The starting design is an 87-residue helical minibinder set against the putative Se/S carrier protein-like domain-containing protein of a Syntrophomonadaceae bacterium. All structures and outcomes here are computed, and none has been confirmed by experiment.

Target sequence: MNSNLMNIRNYGIITFGSTSYALKAEKIMKRMEKTFMVIPTPREISASCGLAIKLETGLLDEYLQILAREKVSVEEVYRIEEEGRKKILHKVILDSN

Starting binder: SEESPEELIEGIVEDVKEGSEPARERMEKKIDELAKYYVEEGANPKAAAEGAIELVLYYLEGLPEEDREHVRNFMEEKMEEYIKKQQ

Folding the sequences together gives this model.
């Protein structure tokens, strides 16, 4: 929603299997007035779709619950920590939930 | 450079609705900025470009088809320009 997400160093990334799912997620999150960005999928992540959602790490569980309730299938979830010039990626394992 | 993709897209929508020649110039500058961001930062520049176009068209839902088509064509042109620059 606002430019603060452009510069944060610790954030979550949600990827999708198709552009249709990414756009549905965007519509839902915007309707609910959630803070997020739609970004190009970062170069460090291999994903099927060119769009991803960036959000504050602490909001990941809430956003995933919203998407699950709305039946939006997610592909992969990452937490990213930027340390100087480096990005450290932690893949979040989505099990049975 | 400090505007988020969403701020750029919302500005594009407002400029399309205004419809004046100055608004068109502002819209085109925002599209250029958006295209640069998505193509340069995306893991797959072509996929990112295609996704960004569909995202913008989503925000333009309900506006005249002529305006939506103009935006689509201009975005395609700009995305292609930036993709070529990466070669």
């Amino acid at each position: 929603m606002n430019s603060n997400l452009m510069n944060i160093r610790n954030y979550g990334i949600i990827t999708f299997g198709s552009t249709s799912y990414a756009l549905k997620a965007e519509k839902i999150m915007k309707r609910m007035e959630k803070t997020f960005m739609v970004i190009p999928t970062p170069r460090e992540i291999s994903a099927s779709c060119g769009l991803a959602i960036k959000l504050e790490t602490g909001l990941l569980d809430e956003y995933l619950q919203i998407l699950a309730r709305e039946k939006v299938s997610v592909e992969e979830v990452y937490r990213i920590e930027e340390e100087g010039r480096k990005k450290i990626l932690h893949k979040v394992i989505l099990d049975s939930n | 450079s400090e505007e988020s993709p969403e701020e750029l897209i919302e500005g594009i929508v407002e400029d399309v609705k205004e419809g004046s020649e100055p608004a068109r110039e502002r819209m085109e500058k925002k599209i250029d900025e958006l295209a640069k961001y998505y193509v340069e930062e995306g893991a797959n520049p072509k996929a990112a470009a295609e996704g960004a176009i569909e995202l913008v068209l989503y925000y333009l839902e309900g506006l005249p088809e002529e305006d939506r088509e103009h935006v689509r064509n201009f975005m395609e042109e700009k995305m292609e320009e930036y993709i070529k620059k990466q070669q």

The binder's second helix lays Tyr37 and Tyr38 against target Pro40, with Tyr38 also reaching Val38, Ile39 and Leu51. In the following loop, Ala43 forms a backbone hydrogen bond with target Thr41. The third helix rests Leu55, Tyr58 and Tyr59 on the target helix bearing Leu23, Glu26, Lys27 and Lys30, while Glu6 and Glu10 of the first helix form salt bridges to that same Lys30. Each step is compared with the parent, the best design up to that point.

Step 1, Y37Q+A48S+Y58H: probably a much worse binder. Gln37 only grazes target Pro40, where the tyrosine lay against it, and His58 trades target Lys27 for Leu23. Ser48 stays marginal, as the alanine was. Losing aromatic surface may be the cost, though other contacts also slip, including binder Glu6's salt bridge.

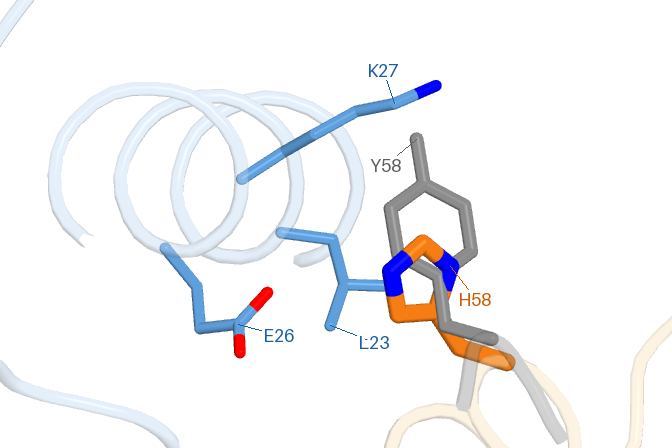
Y58H beside target Leu23, Glu26 and Lys27, with the old side chain gray, the new one orange and the target's residues blue. In every panel, a dashed line is a polar contact in that particular model; the discussion ignores those that don't recur across predictions.

Step 2 makes G51V+E54D+L55I, a large predicted downgrade to binding. The variant cannot be placed reliably, so only the old contacts offer clues. Binder Leu55 sat against target Leu23, Glu26 and Val38, while Gly51 and Glu54 skimmed Thr19. Valine and isoleucine branch close to the backbone and may crowd this helix face.

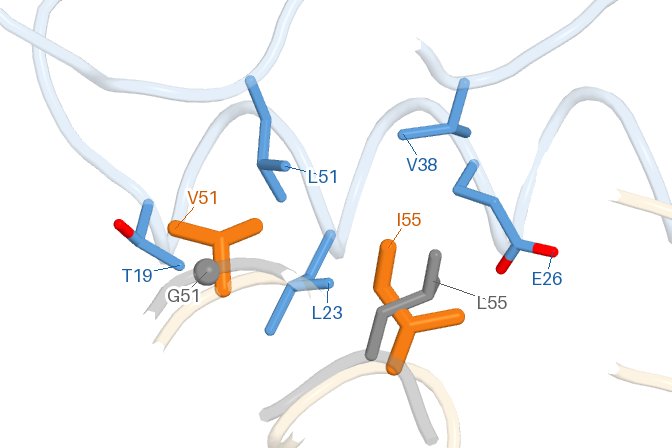
L55I and G51V laid onto the parent's pose, near target Thr19, Leu23, Glu26, Val38 and Leu51.

If E40Q+E54V+Y59R is introduced in step 3, binding is expected to weaken sharply. No dependable arrangement emerges. In the parent, Tyr59 hydrogen-bonds to target Glu26, the backbone of Glu40 bonds to target Arg43, and Glu54 is peripheral. These contacts do not reveal which mutation is responsible.

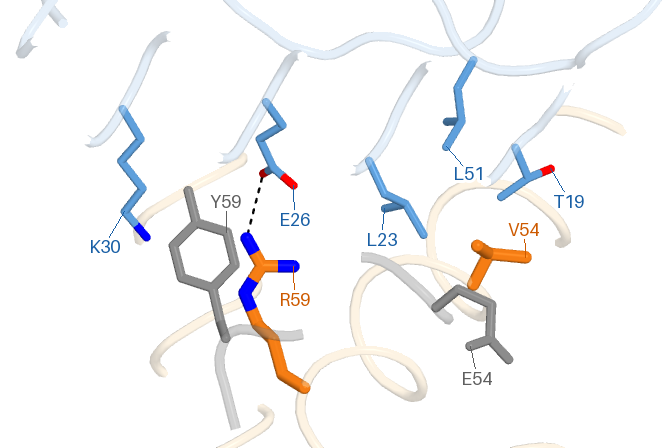
Y59R and E54V, with target Thr19, Leu23, Glu26, Lys30 and Leu51.

Carrying E2Q+E7Q+Y38R, the step 4 binder is predicted to attach far less firmly, and its placement is uncertain. Binder Glu2 and Glu7 had no lasting contact, so suspicion falls on Arg38. It puts a charge where a ring met the nonpolar target residues Ile39, Pro40 and Leu51.

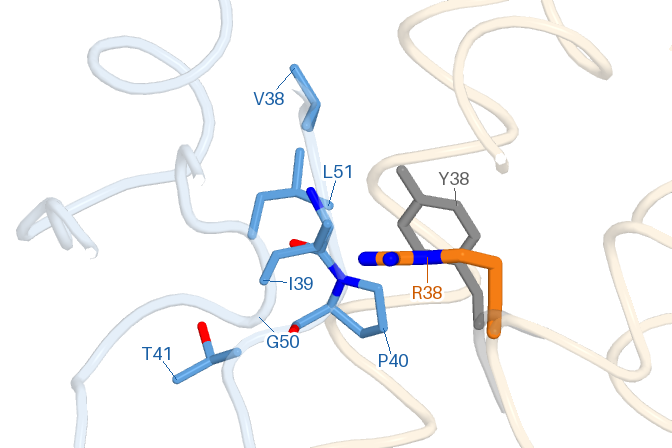
Y38R laid onto the parent's pose, among target Val38, Ile39, Pro40, Thr41, Gly50 and Leu51.

Step 5, E7T+V39W+L55H: likely a much weaker binder. Neither Thr7 nor Trp39 engages the target steadily. His55 keeps the leucine's neighbours, reaches target Leu51 and hydrogen-bonds to Glu26, but binder Tyr38 loses Ile39 and its bond to the Val38 backbone. A polar ring may fit this largely greasy site poorly despite the added contacts.

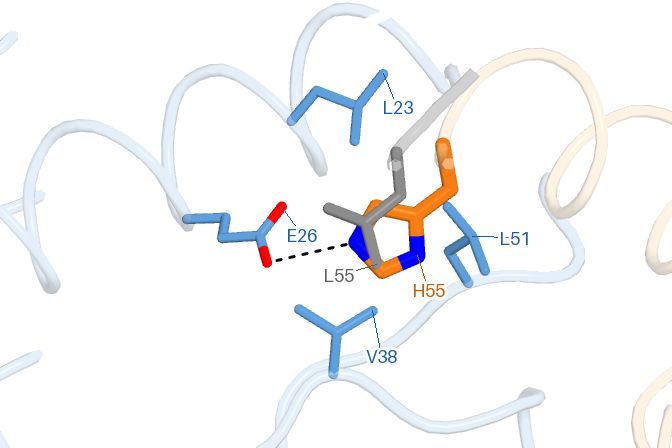
L55H among target Leu23, Glu26, Val38 and Leu51.

Think of step 6, A43G, as a predicted upgrade to binding. Gly43 keeps the backbone hydrogen bond to target Thr41 and gives up the alanine's contact with Arg43. The gain belongs to this mutation alone, although no new contact explains it. Glycine may let the loop adopt its bonding geometry with less strain. This variant becomes the parent.

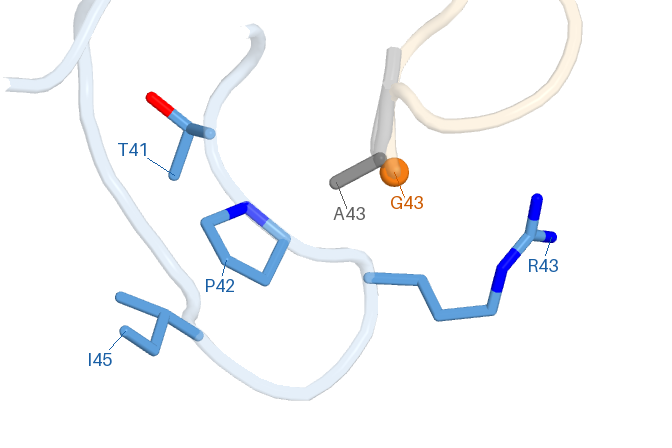
A43G beside target Thr41, Pro42, Arg43 and Ile45.

With E3D+E6F+A47I introduced in step 7, modelled binding weakens greatly. Ile47 gains target Cys49, but Asp3 and Phe6 find no steady partner. Target Lys30 loses its salt bridges to binder positions 6 and 10 and its contact with Tyr59, and Leu55 leaves Glu26. The new hydrophobic contact apparently cannot offset this broader loosening.

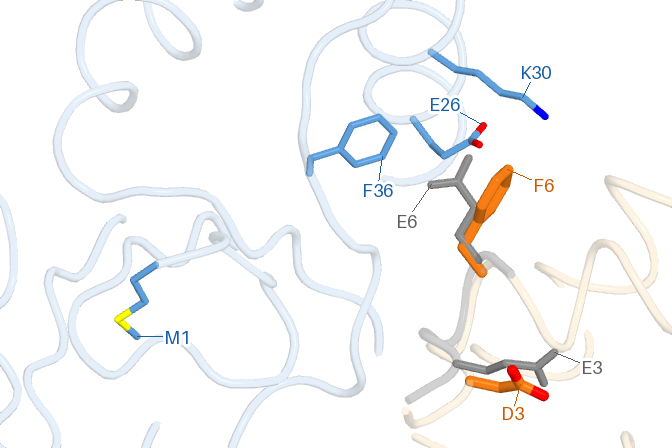
E6F and E3D, with target Met1, Glu26, Lys30 and Phe36.

Carrying Y37S+G42A+Y59R, the step 8 binder is expected to hold much less firmly. It shifts on the target. Ser37 gives up target Pro40 and bonds through its backbone to Arg43, which Ala42 only brushes. Arg59 ends up away from target Glu26, and the salt bridges to Lys30 break. Binder Pro5 and Glu6 move onto Pro40, suggesting that the missing ring helped set the orientation.

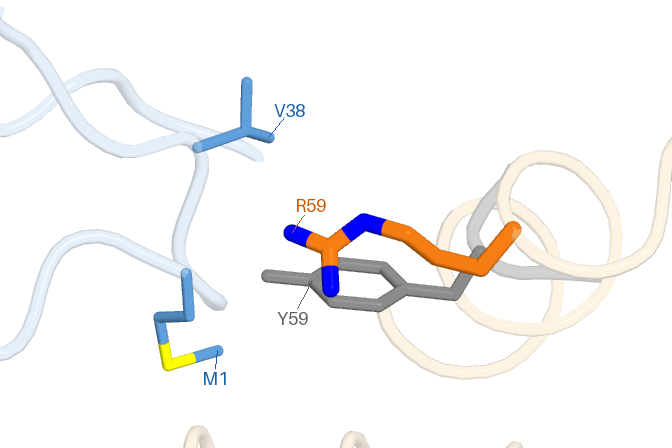
Y59R near target Met1 and Val38, with the old binder laid onto the new pose.

Step 9, E10D: probably a neutral change. The shorter Asp10 scarcely reaches target Lys30. Binder Glu6 also loses its salt bridge and Leu55 its contact with Glu26, while Pro5 gains target Met6. The salt bridges therefore seem to contribute little. The parent keeps Glu10.

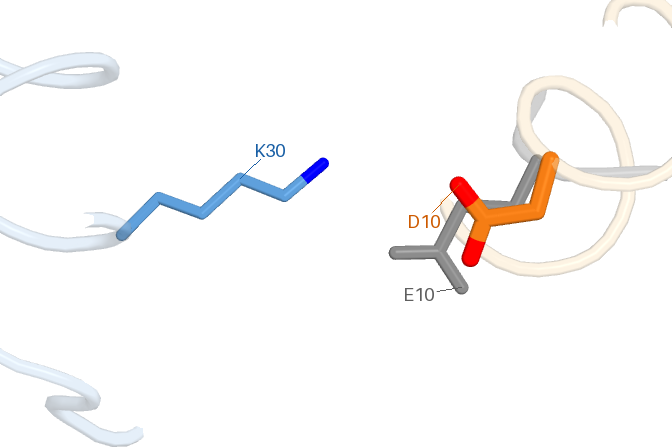
E10D beside target Lys30.

Step 10 brings E7D+Y38R+L55W, a steep downgrade in predicted binding with no trustworthy placement. Position 7 was off the interface. Arg38 again replaces the ring beside target Pro40, and Trp55 may be too bulky for the space by Leu23 and Val38. Either could account for the result.

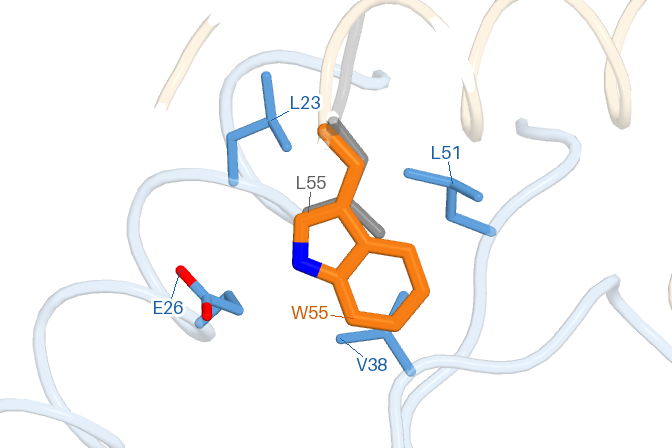
L55W laid onto the parent's pose, among target Leu23, Glu26, Val38 and Leu51.

If Y38F+E41N+Y82H is introduced in step 11, binding is predicted to improve. Phe38 drops the hydrogen bond to the target Val38 backbone but keeps Ile39, Pro40 and Leu51, so the ring appears to matter more than the hydroxyl. Asn41 only skims the target loop, much as the glutamate did, and His82 makes no lasting contact. The credit cannot be divided, and all three pass into the new parent.

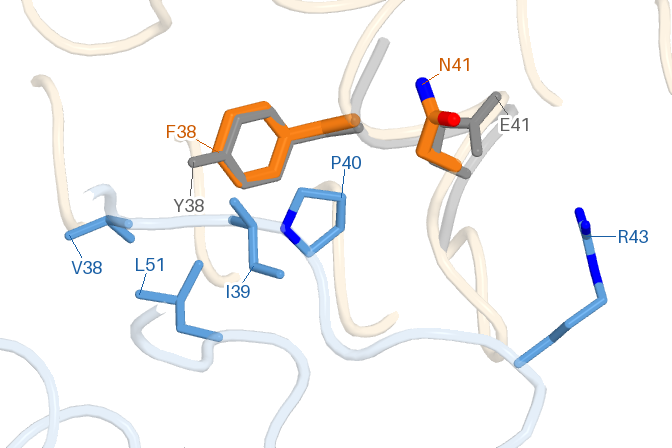
Y38F and E41N near target Val38, Ile39, Pro40, Arg43 and Leu51.

Carrying E10Y+A52G+E54N, the step 12 binder is modelled as attaching far less firmly. Tyr10 replaces the salt bridge to target Lys30 with a hydrogen bond, Asn54 still meets Thr19, Gly52 still grazes Leu51, and binder Phe38 loses Ile39. These modest changes hardly explain so large a drop, though glycine may destabilize the third helix.

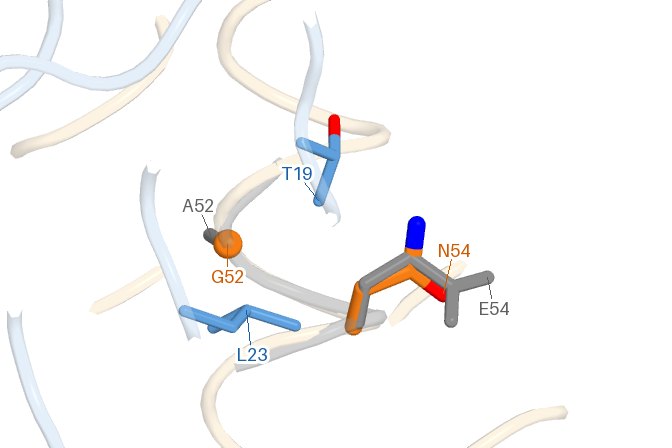
E54N and A52G near target Thr19 and Leu23.

Step 13, Y37E+A52N+Y59W: probably a far poorer binder, with no convincing bound arrangement. Glu37 removes the ring from target Pro40, Asn52 adds polarity near Leu51, and Trp59 lacks the hydroxyl of a tyrosine that in this parent bonds to Glu26 and Lys30. Any of these could contribute.

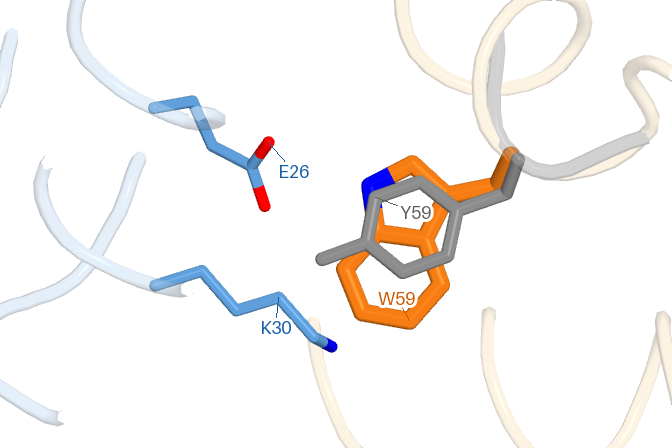
Y59W laid onto the parent's pose, beside target Glu26 and Lys30.

Think of step 14, Y37R+G51S+L55E, as a major downgrade to predicted binding. Its position on the target is unresolved. Arg37 replaces the ring on target Pro40, and Ser51 adds bulk near Leu51. Glu55 would put an acid between nonpolar side chains and beside target Glu26, a plausible source of repulsion.

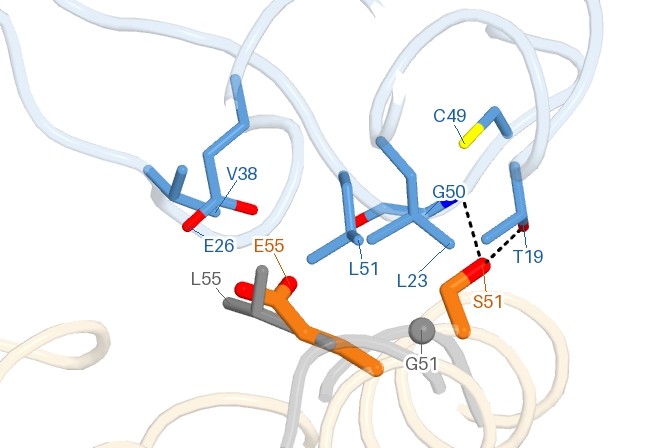
L55E and G51S, with target Thr19, Leu23, Glu26, Val38, Cys49, Gly50 and Leu51.

If E6N+G42A+Y59R is introduced in step 15, binding is expected to strengthen. Asn6 exchanges the Lys30 salt bridge for hydrogen bonds to the backbone of target Phe36 and Val38, and lies against Met37. Ala42 rests on target Pro40, which the glycine only brushed. Arg59 forms a salt bridge with target Glu26 in place of the tyrosine's hydrogen bond, despite the like charge of nearby Lys30. Binder Ser4 also settles against target Met6 and Met37, and Tyr37 against Met6.

G42A and Y59R both appeared in step 8, so their value seems to depend on context. Here Tyr37 is intact, Asn6 is present and the parent differs. The three mutations are carried forward together.

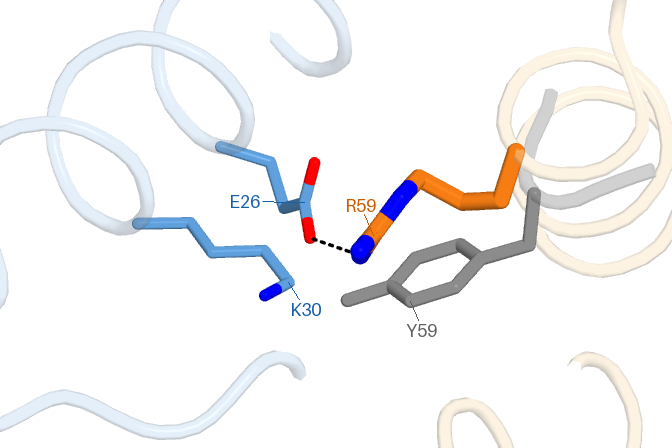
Y59R beside target Glu26 and Lys30.

Carrying E10D, the step 16 binder is predicted to attach about as firmly as its parent. This time Asp10 preserves the salt bridge to target Lys30. A similar outcome with or without that bridge suggests it is a minor contributor, and Glu10 stays.

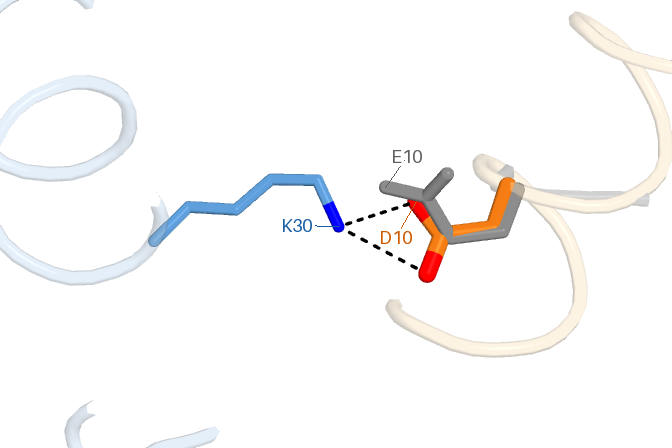
E10D next to target Lys30.

The best design overall comes from step 15 and carries E6N+Y38F+E41N+G42A+A43G+Y59R+Y82H. Its interface is modelled with confidence, and its predicted binding is far better than that of the starting design.

Final binder: SEESPNELIEGIVEDVKEGSEPARERMEKKIDELAKYFVENAGNPKAAAEGAIELVLYRLEGLPEEDREHVRNFMEEKMEEHIKKQQ

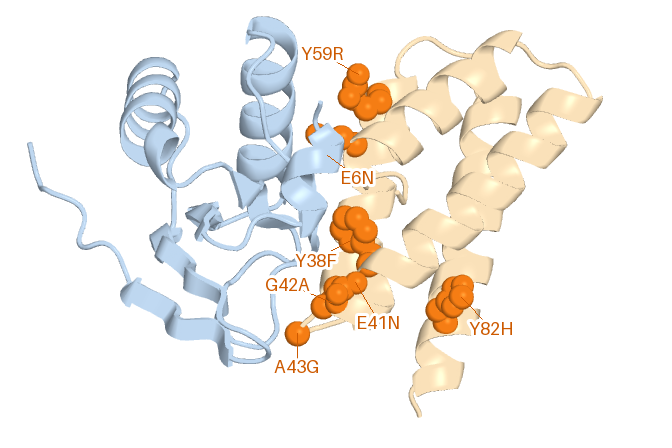
The whole final complex, with the target pale blue, the binder pale orange and side chains that differ from the start as orange spheres.

The predictions favor a binder that covers the target's nonpolar patch around Pro40 and Leu51 with aromatic rings, Tyr37 and Phe38, and sets Leu55 against target Leu23 and Val38. They favor small residues in the binder loop, with Ala42 on target Pro40 and Gly43 bonded to the Thr41 backbone. Around this core, they favor Asn6 bonding to the target's Phe36 and Val38 backbone, Tyr58 on Leu23 and Lys27, and Arg59 paired with Glu26. Either acid serves at position 10.

They disfavor giving up the rings at binder positions 37 and 38, replacing Leu55, or altering the small Gly51 and Ala52. Those changes always came with others, so the warnings are inferences. Among the gains, only Gly43 has the support of a single mutation.